Researcher: The target is the methylphosphotriester-DNA alkyltransferase from Lactobacillaceae.

Target sequence: MYSLTKKRWQAIHDQDKSYNGSFIYGVATDHRVCSPSCIHGKETNPDDIRIFKTDDEALFEGFKPCSECQPFGEISDKAELVFQVKEYIAAHYKNRITLDSLSEDFHISSGILHRAFMTIADETPQNYLLRVRMFHAKKLLRDGKDSVALVGLKVGIPNLSYFNTVFKQQVGVTAVQYRRQNK

Starting minibinder: SELEELLKIAEEAKEEISEAKDDEEARDEANEAYQRLLNVAAKLGEFPGIFPELREPMDAIKTYKLTKKELLKQVDILISIFKKYLEMPQ

Predicted starting complex, target first:
């Protein structure tokens, strides 16, 4: 049973997005239910706040969803999906991964997957894959003596020209420069 | 950074679970912490090795089956993981 604790009140007042999906709150004066990060939280009197664990609890008590914050949202489901896909990419980055292959593997449309990533992480799955590959490329450059071409191959980017372009774009210096600066 | 936020959330969760009066209240606090951790962890772009390490303790704190003592142990594991990665170079 959730109550309006000091912590939950502070989350509402500060519009703390990290609490989205963990509870929703009702405003008794408006009969409106909001997400913790709702813009209305700063001006809401704590005496008027009621905590709900689920959409159904709020609806059963006669509360209606705020039009501004979509408190009955899919944020928790999207965060779970993005976490699972990031875990998968981190484990399989050496292999060919495309939006289509992720769509097939997770049994979800490419459009839904792309939107979940943009909503939750503000980047595409493909850009995340590149960042993972660059993370491992930096480690190989620091810790080993493999040629830059072999490093690219080992992290799943066999095209050397493309590898060099992405590495400089993502890391800020060339792969050769990175090795020299971080031996 | 997201790692600093994750550590802060885990430490707050430890405090709230420690202050819980019984296992049911501890489970409610742990479930809230799970969602907060998930929202931030899903944004992580660095240190991809962290994700396999997070899976078990994250799954454990959301199950509504652990005692207060068991939950605190899992949260301590999470704190340890976040501190380890905060000490790692980019």
């Amino acid at each position: 049973m959730y109550s309006l604790t000091k912590k939950r009140w502070q989350a509402i007042h500060d519009q703390d997005k990290s609490y989205n999906g963990s509870f929703i709150y009702g405003v008794a004066t408006d009969h409106r239910v909001c997400s913790p990060s709702c813009i209305h939280g700063k001006e809401t009197n704590p005496d008027d706040i009621r905590i709900f664990k689920t959409d159904d609890e709020a609806l059963f008590e006669g509360f209606k969803p705020c039009s501004e914050c979509q408190p009955f949202g899919e944020i928790s489901d999207k965060a779970e999906l993005v976490f699972q896909v990031k875990e998968y990419i981190a484990a399989h980055y050496k292999n060919r991964i495309t939006l289509d292959s992720l769509s097939e593997d997770f049994h979800i449309s490419s459009g839904i997957l792309h939107r979940a990533f943009m909503t939750i992480a503000d980047e595409t799955p493909q850009n995340y894959l590149l960042r993972v590959r660059m993370f491992h490329a930096k480690k190989l450059l620091r810790d080993g003596k493999d040629s830059v071409a072999l490093v690219g191959l080992k992290v799943g980017i066999p095209n050397l020209s493309y590898f060099n372009t992405v590495f400089k774009q993502q890391v800020g210096v060339t792969a050769v420069q990175y090795r020299r600066q971080n031996k | 950074s997201e790692l600093e936020e994750l550590l802060k959330i885990a430490e707050e969760a430890k405090e709230e679970i420690s202050e819980a009066k019984d296992d049911e209240e501890a489970r409610d606090e742990a479930n809230e912490a799970y969602q907060r951790l998930l929202n931030v962890a899903a944004k992580l772009g660095e240190f991809p090795g962290i994700f396999p390490e997070l899976r078990e303790p994250m799954d454990a704190i959301k199950t509504y089956k652990l005692t207060k003592k068991e939950l605190l142990k899992q949260v301590d594991i999470l704190i340890s993981i976040f501190k380890k990665y905060l000490e790692m170079p980019q």

Modeller: All structures and binding effects here are computed rather than measured, so they may be mistaken.

Researcher: The binder's R55, in helix 3, lies against the target's E87 and forms a salt bridge with it. What does R55M do?

Modeller: It is predicted to diminish binding sharply, and the mutant has no reliable placement on the target. Methionine keeps a long side chain but drops the positive charge, so pairing with that glutamate probably matters.

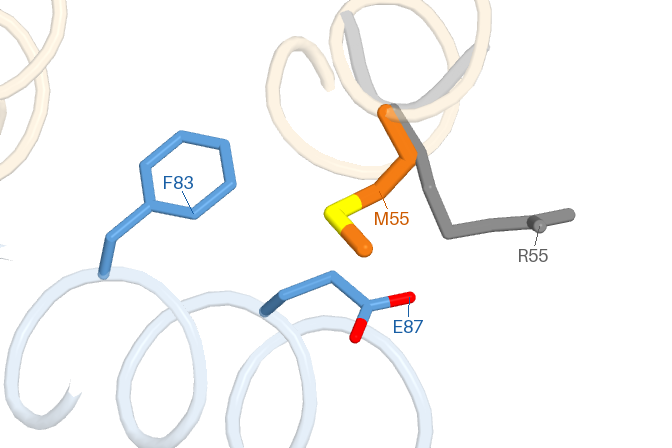
R55M near target F83 and E87, with the old side chain in gray, the new one in orange and target residues in blue. These views use one predicted model apiece and draw its polar contacts as dashes; a bond that most other predictions lack is treated as absent in the text.

Researcher: What about A33S, F47N and L86A together? The binder's loop residue F47 rests on target F135, while its A33 in helix 2 and L86 in helix 4 make no lasting target contact.

Modeller: Computed binding goes far down, with no dependable bound arrangement. Losing the aromatic contact could be responsible, as could loosening the binder's own fold through the helix mutations. Their effects can't be separated here.

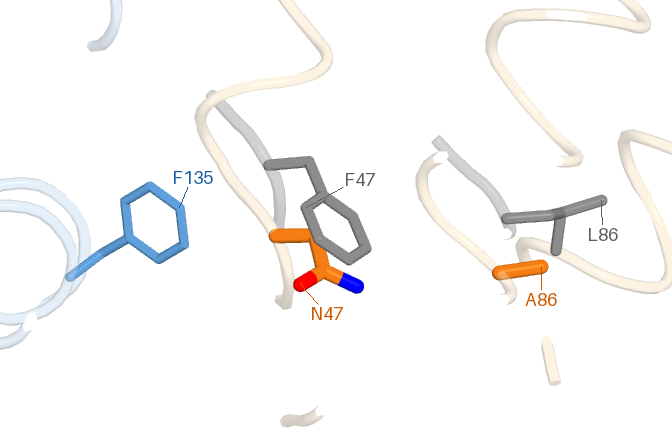
F47N and L86A, shown with target F135.

Researcher: In helix 2, binder A42 sits against target A79 and V82, and its backbone hydrogen-bonds to target K86. How does A42Y fare?

Modeller: This mutant is expected to be a much weaker binder. Its position on the target is uncertain, but a tyrosine ring likely can't fit where a methyl group meets the target helix.

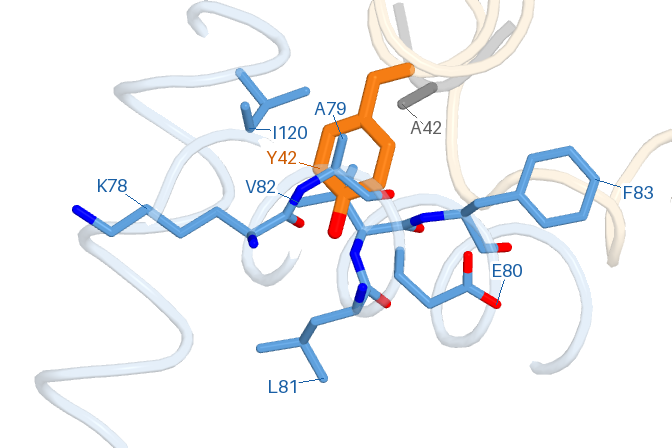
A42Y laid onto the earlier design's pose, among target A79, V82, F83 and I120.

Researcher: Take E32V, E46L and F51L. Binder E32, in helix 2, forms salt bridges with target K7 and R8 and touches Y19 and S22. The binder's loop residue E46 grazes target R131, and its F51, in helix 3, lies on target F83, K86 and E87.

Modeller: Computed binding goes down. V32 touches target Y2, Y19 and S22 but cannot form salt bridges, and binder E29 also loses target K7. L51 keeps the old partners and L46 stays peripheral. The lost charge pairs seem the likeliest cause, though no mutation is isolated.

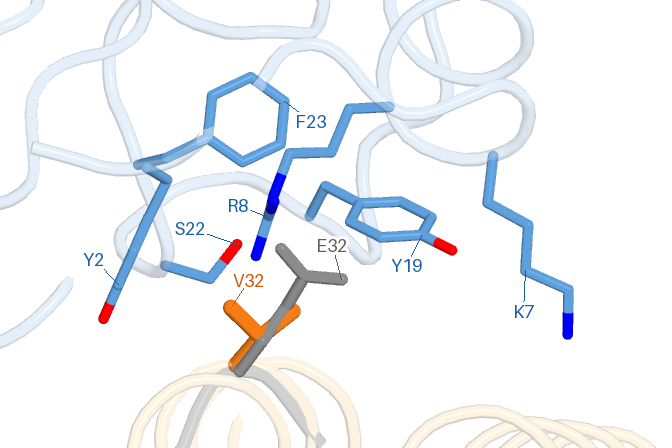
E32V with target Y2, K7, R8, Y19 and S22.

Researcher: And D28E, L44T and F47H? Binder D28, in helix 2, has hydrogen bonds to target M1 and Y2 and a salt bridge to K53. In the binder's loop, the L44 backbone bonds to target K86, and F47 meets target F135.

Modeller: Computed binding stays about the same, so these aren't kept. E28 has no stable partner, T44 preserves the backbone bond, and H47 only brushes target F135. Binder A42 and P48 pick up target F83 and Y128, respectively. Either the lost contacts are dispensable or the gains offset them.

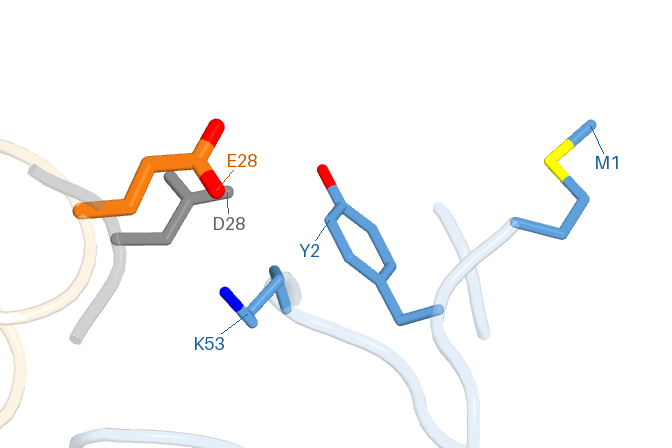
D28E with target M1, Y2 and K53.

Researcher: Binder P52, in helix 3, only skims target E87. What happens with P52A?

Modeller: It is predicted to boost binding, and this mutant becomes the current lead. A52 has no persistent target contact, and a like-charge approach between binder E5 and target D16 disappears elsewhere. Local contacts don't explain the gain. Alanine may steady helix 3 by supplying the backbone amide hydrogen that proline lacks.

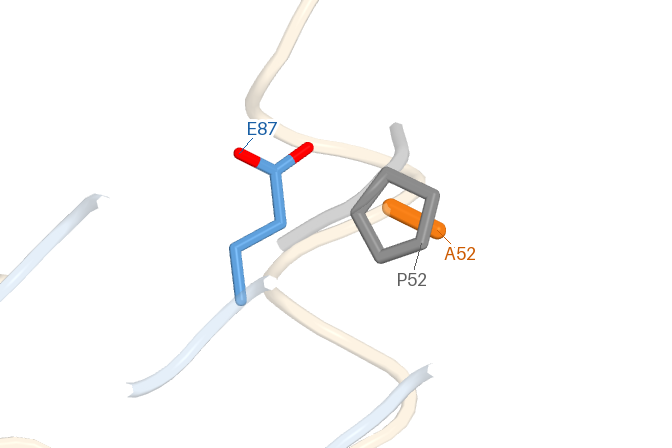
P52A beside target E87.

Researcher: How about E16P, G45E and P48V? Binder E16, in helix 1, leans on target K7. The binder's loop residue G45 grazes target Y128 and R131, and its P48, in helix 3, nestles against target A90, V132 and F135.

Modeller: A far weaker binder is expected, and no trustworthy complex emerges. Proline could disrupt helix 1, while replacing the glycine and the existing proline could reshape the turn into helix 3. Any of these might contribute.

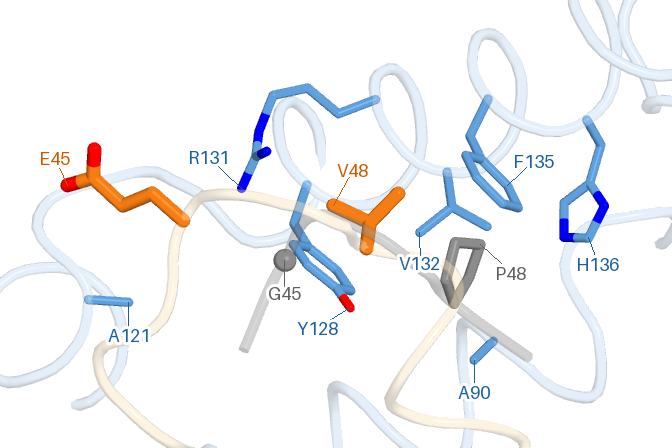
P48V and G45E near target A90, Y128, R131, V132 and F135.

Researcher: Binder Q35, in helix 2, lies over target G21 and S22 and hydrogen-bonds to S76. What does Q35R change?

Modeller: Predicted binding is essentially unchanged, and the current lead keeps glutamine. Arginine still touches target S22 and hydrogen-bonds to the backbone of target K53. One polar link plausibly substitutes for the other.

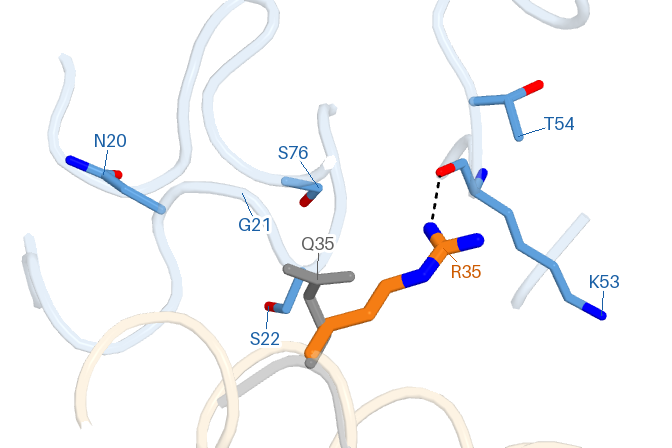
Q35R with target G21, S22, K53 and S76.

Researcher: Consider E16D, A42V and K43M. Binder E16 touches target K7, binder A42 meets target A79 and V82, and its helix 2 neighbour K43 rests on target I120.

Modeller: Computed binding goes up, and all three mutations join P52A in the current lead. Binder D16 forms a salt bridge with target K7. V42 fits against target V82, F83 and I120 while keeping its backbone bond to K86, and M43 meets target A121. Fuller hydrophobic packing and the new charge pair may both help, but the credit belongs to the set.

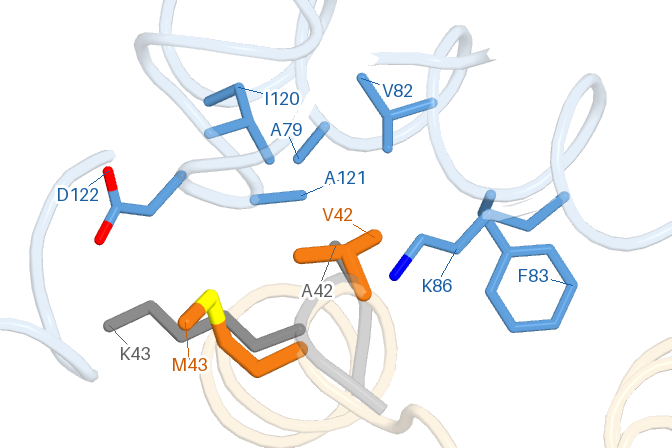
A42V and K43M among target A79, V82, F83, K86, I120 and A121.

Researcher: In the current lead, Q35 touches target G21, S22 and S76, still hydrogen-bonding to S76. What about Q35L?

Modeller: That is predicted to diminish binding. Leucine retains only target S22, and binder N39 stops resting on target S18. Since arginine is tolerated with a different hydrogen bond, this site seems to favor a side chain that can reach a polar partner.

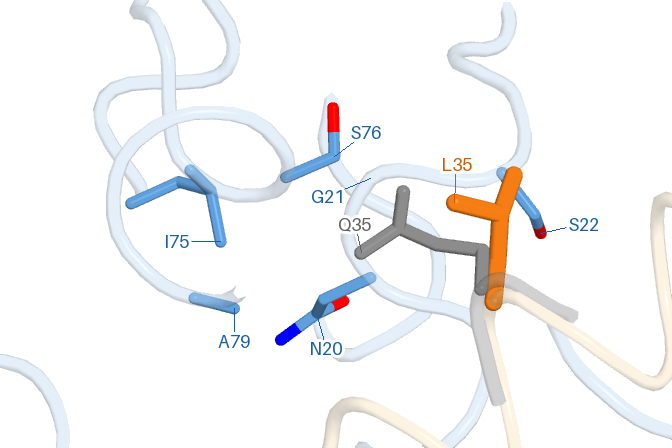
Q35L with target G21, S22 and S76.

Researcher: Binder A41, in helix 2, touches target F83. How does A41V compare?

Modeller: It is expected to be a weaker binder. V41 still meets target F83, but that ring loses binder L54 and contacts binder R55. The branched side chain probably disturbs an already close fit, and valine is also less suited to a helix.

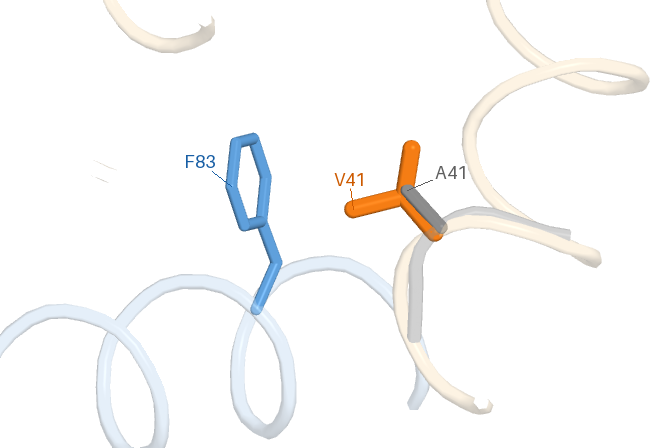
A41V against target F83.

Researcher: Suppose E32M, Q35H and R36Y come together in helix 2. Binder E32 pairs with target K7 and R8, Q35 bonds to target S76, and R36 lies along target S18 and Y19, hydrogen-bonding to both.

Modeller: Computed binding goes down steeply. M32 touches target R8 and S22, H35 target G21 and S22, and Y36 target S18 and Y19, but their salt bridges and hydrogen bonds are gone. Taken together, this suggests that merely covering this polar patch is not enough.

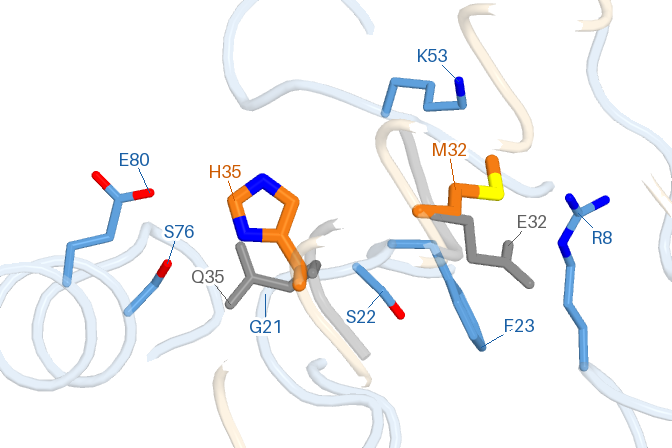
Q35H and E32M near target R8, G21, S22 and S76.

Researcher: What if Q35H comes with E32D and F51D? Binder E32 and Q35 start with those same partners, and binder F51 lies across target F83, K86 and E87.

Modeller: The combination is predicted to diminish binding greatly. D32 keeps the salt bridge to target R8 but loses K7, and H35 bonds to the backbone of target G21. D51 hydrogen-bonds to target Y128 but leaves F83 and E87, and binder Y34 loses its bond to target E80. The new hydrogen bonds apparently can't compensate. Putting a carboxylate near the target's nonpolar F83 and acidic E87 is one plausible cost.

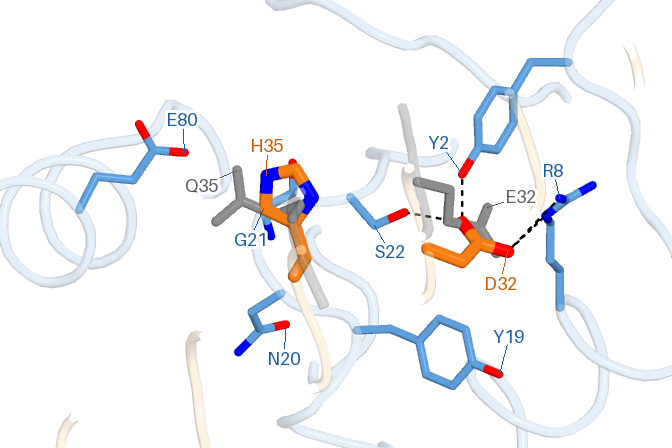
Q35H and E32D with target Y2, R8, Y19, G21 and S22.

Researcher: What of D16E, D28I and E29Y? The binder's D16 and its helix 2 residue E29 both form salt bridges with target K7, while its D28 pairs with target K53 and touches Y2.

Modeller: This is expected to be a much weaker binder. E16 keeps its salt bridge, but I28 and Y29 find no regular partner, and binder E32 loses its bridge to target K7. Stripping negative charge from helix 2, opposite a basic patch, is the likely problem.

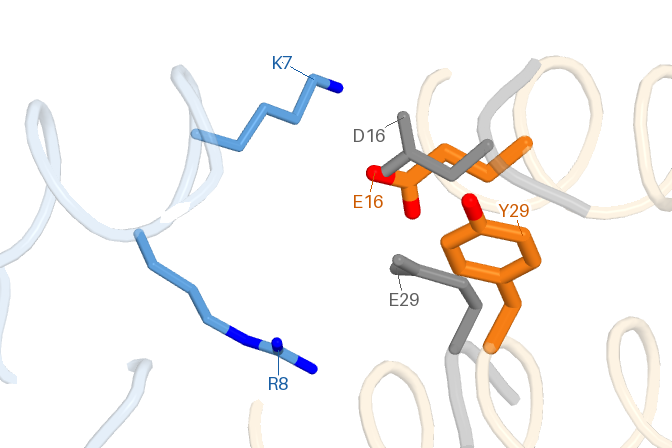
D16E and E29Y near target K7 and R8.

Researcher: Binder V42 sits among target V82, F83 and I120. What does V42I do?

Modeller: Computed binding goes down by a large margin. Isoleucine touches target A79, F83 and I120 but loses V82. Binder L44 also loses its backbone bond to target K86, and binder P48 leaves target A90. Alongside the tyrosine result, this suggests a tight size limit, with even one extra carbon shifting the adjoining loop.

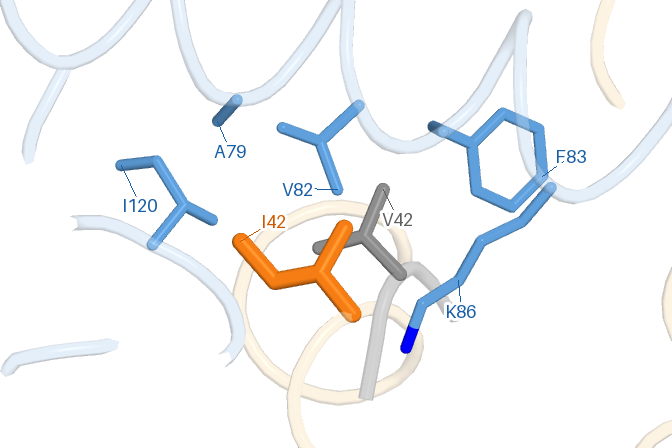
V42I among target A79, V82, F83, K86 and I120.

Researcher: And D28K alone, replacing the binder aspartate that touches target Y2 and pairs with K53?

Modeller: It is predicted to diminish binding. K28 holds neither partner. Glutamate also loses these contacts in an earlier combination without a net penalty, so the likelier cause is the positive charge, which target K53 would repel.

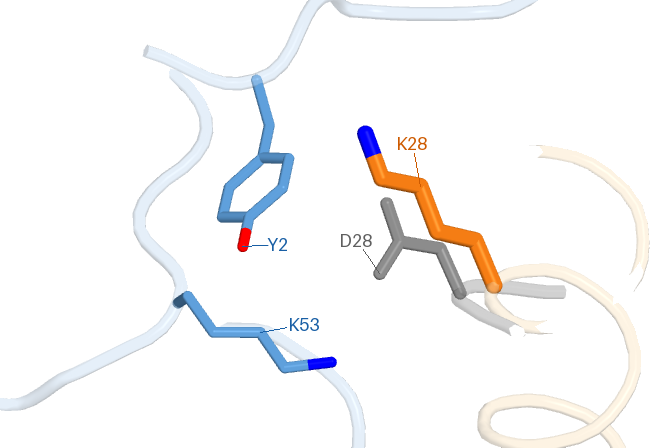
D28K with target Y2 and K53.

Researcher: Binder R36 rests on target S18 and Y19 and hydrogen-bonds to each. How does R36K fare?

Modeller: Computed binding goes down. Lysine touches both target residues but bonds only to Y19, and binder Q35 loses its packing against target S76. The charge is unchanged, so arginine's broad, hydrogen-bonding guanidinium group probably makes the difference.

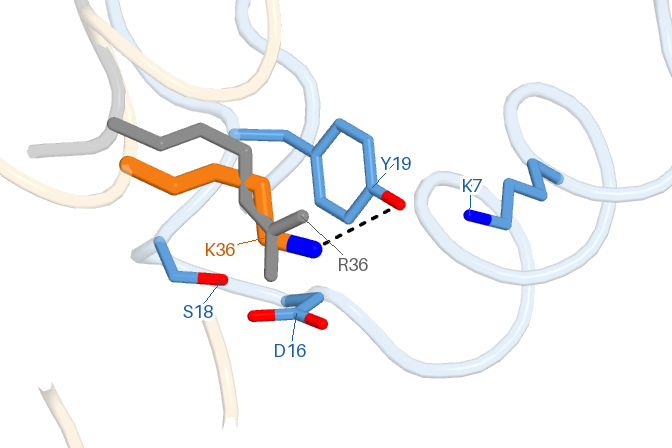
R36K near target K7, D16, S18 and Y19.

Researcher: Which design is best overall?

Modeller: The one carrying P52A, E16D, A42V and K43M, which is expected to be a much stronger binder than the start and has a confidently predicted interface.

Its sequence: SELEELLKIAEEAKEDISEAKDDEEARDEANEAYQRLLNVAVMLGEFPGIFAELREPMDAIKTYKLTKKELLKQVDILISIFKKYLEMPQ

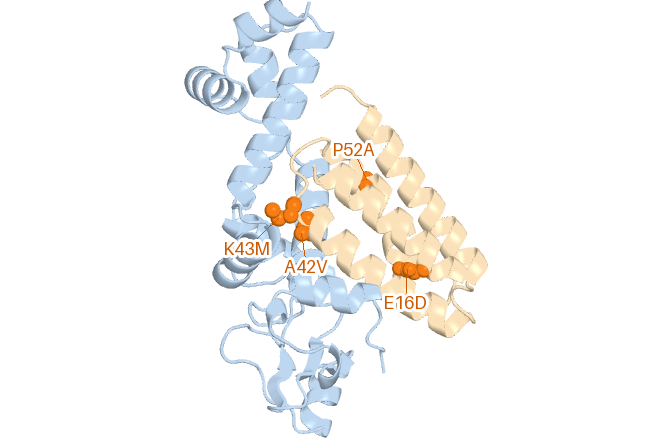
The whole final complex, with the target in pale blue, the binder in pale orange and side chains that differ from the start as orange spheres.

Researcher: So what does this target want from a binder?

Modeller: The predictions favor a helix 2 that runs from acidic through polar to hydrophobic. Binder D28, E29 and E32, with D16 from helix 1, face the target's basic K7, R8 and K53. In the middle, they favor a long hydrogen-bonding side chain at binder position 35, either glutamine or arginine, and arginine at 36 for target S18 and Y19.

Around target F83, the favored binder has closely fitted nonpolar residues: L38, F51 and L54, with alanine at 41 and nothing larger than valine at 42. In helix 3, the predictions favor alanine over proline at 52, and R55 to pair with target E87. They argue against stripping or reversing the acidic charges, trading polar links for purely hydrophobic contact, and adding bulk at binder positions 41 and 42 beyond those limits.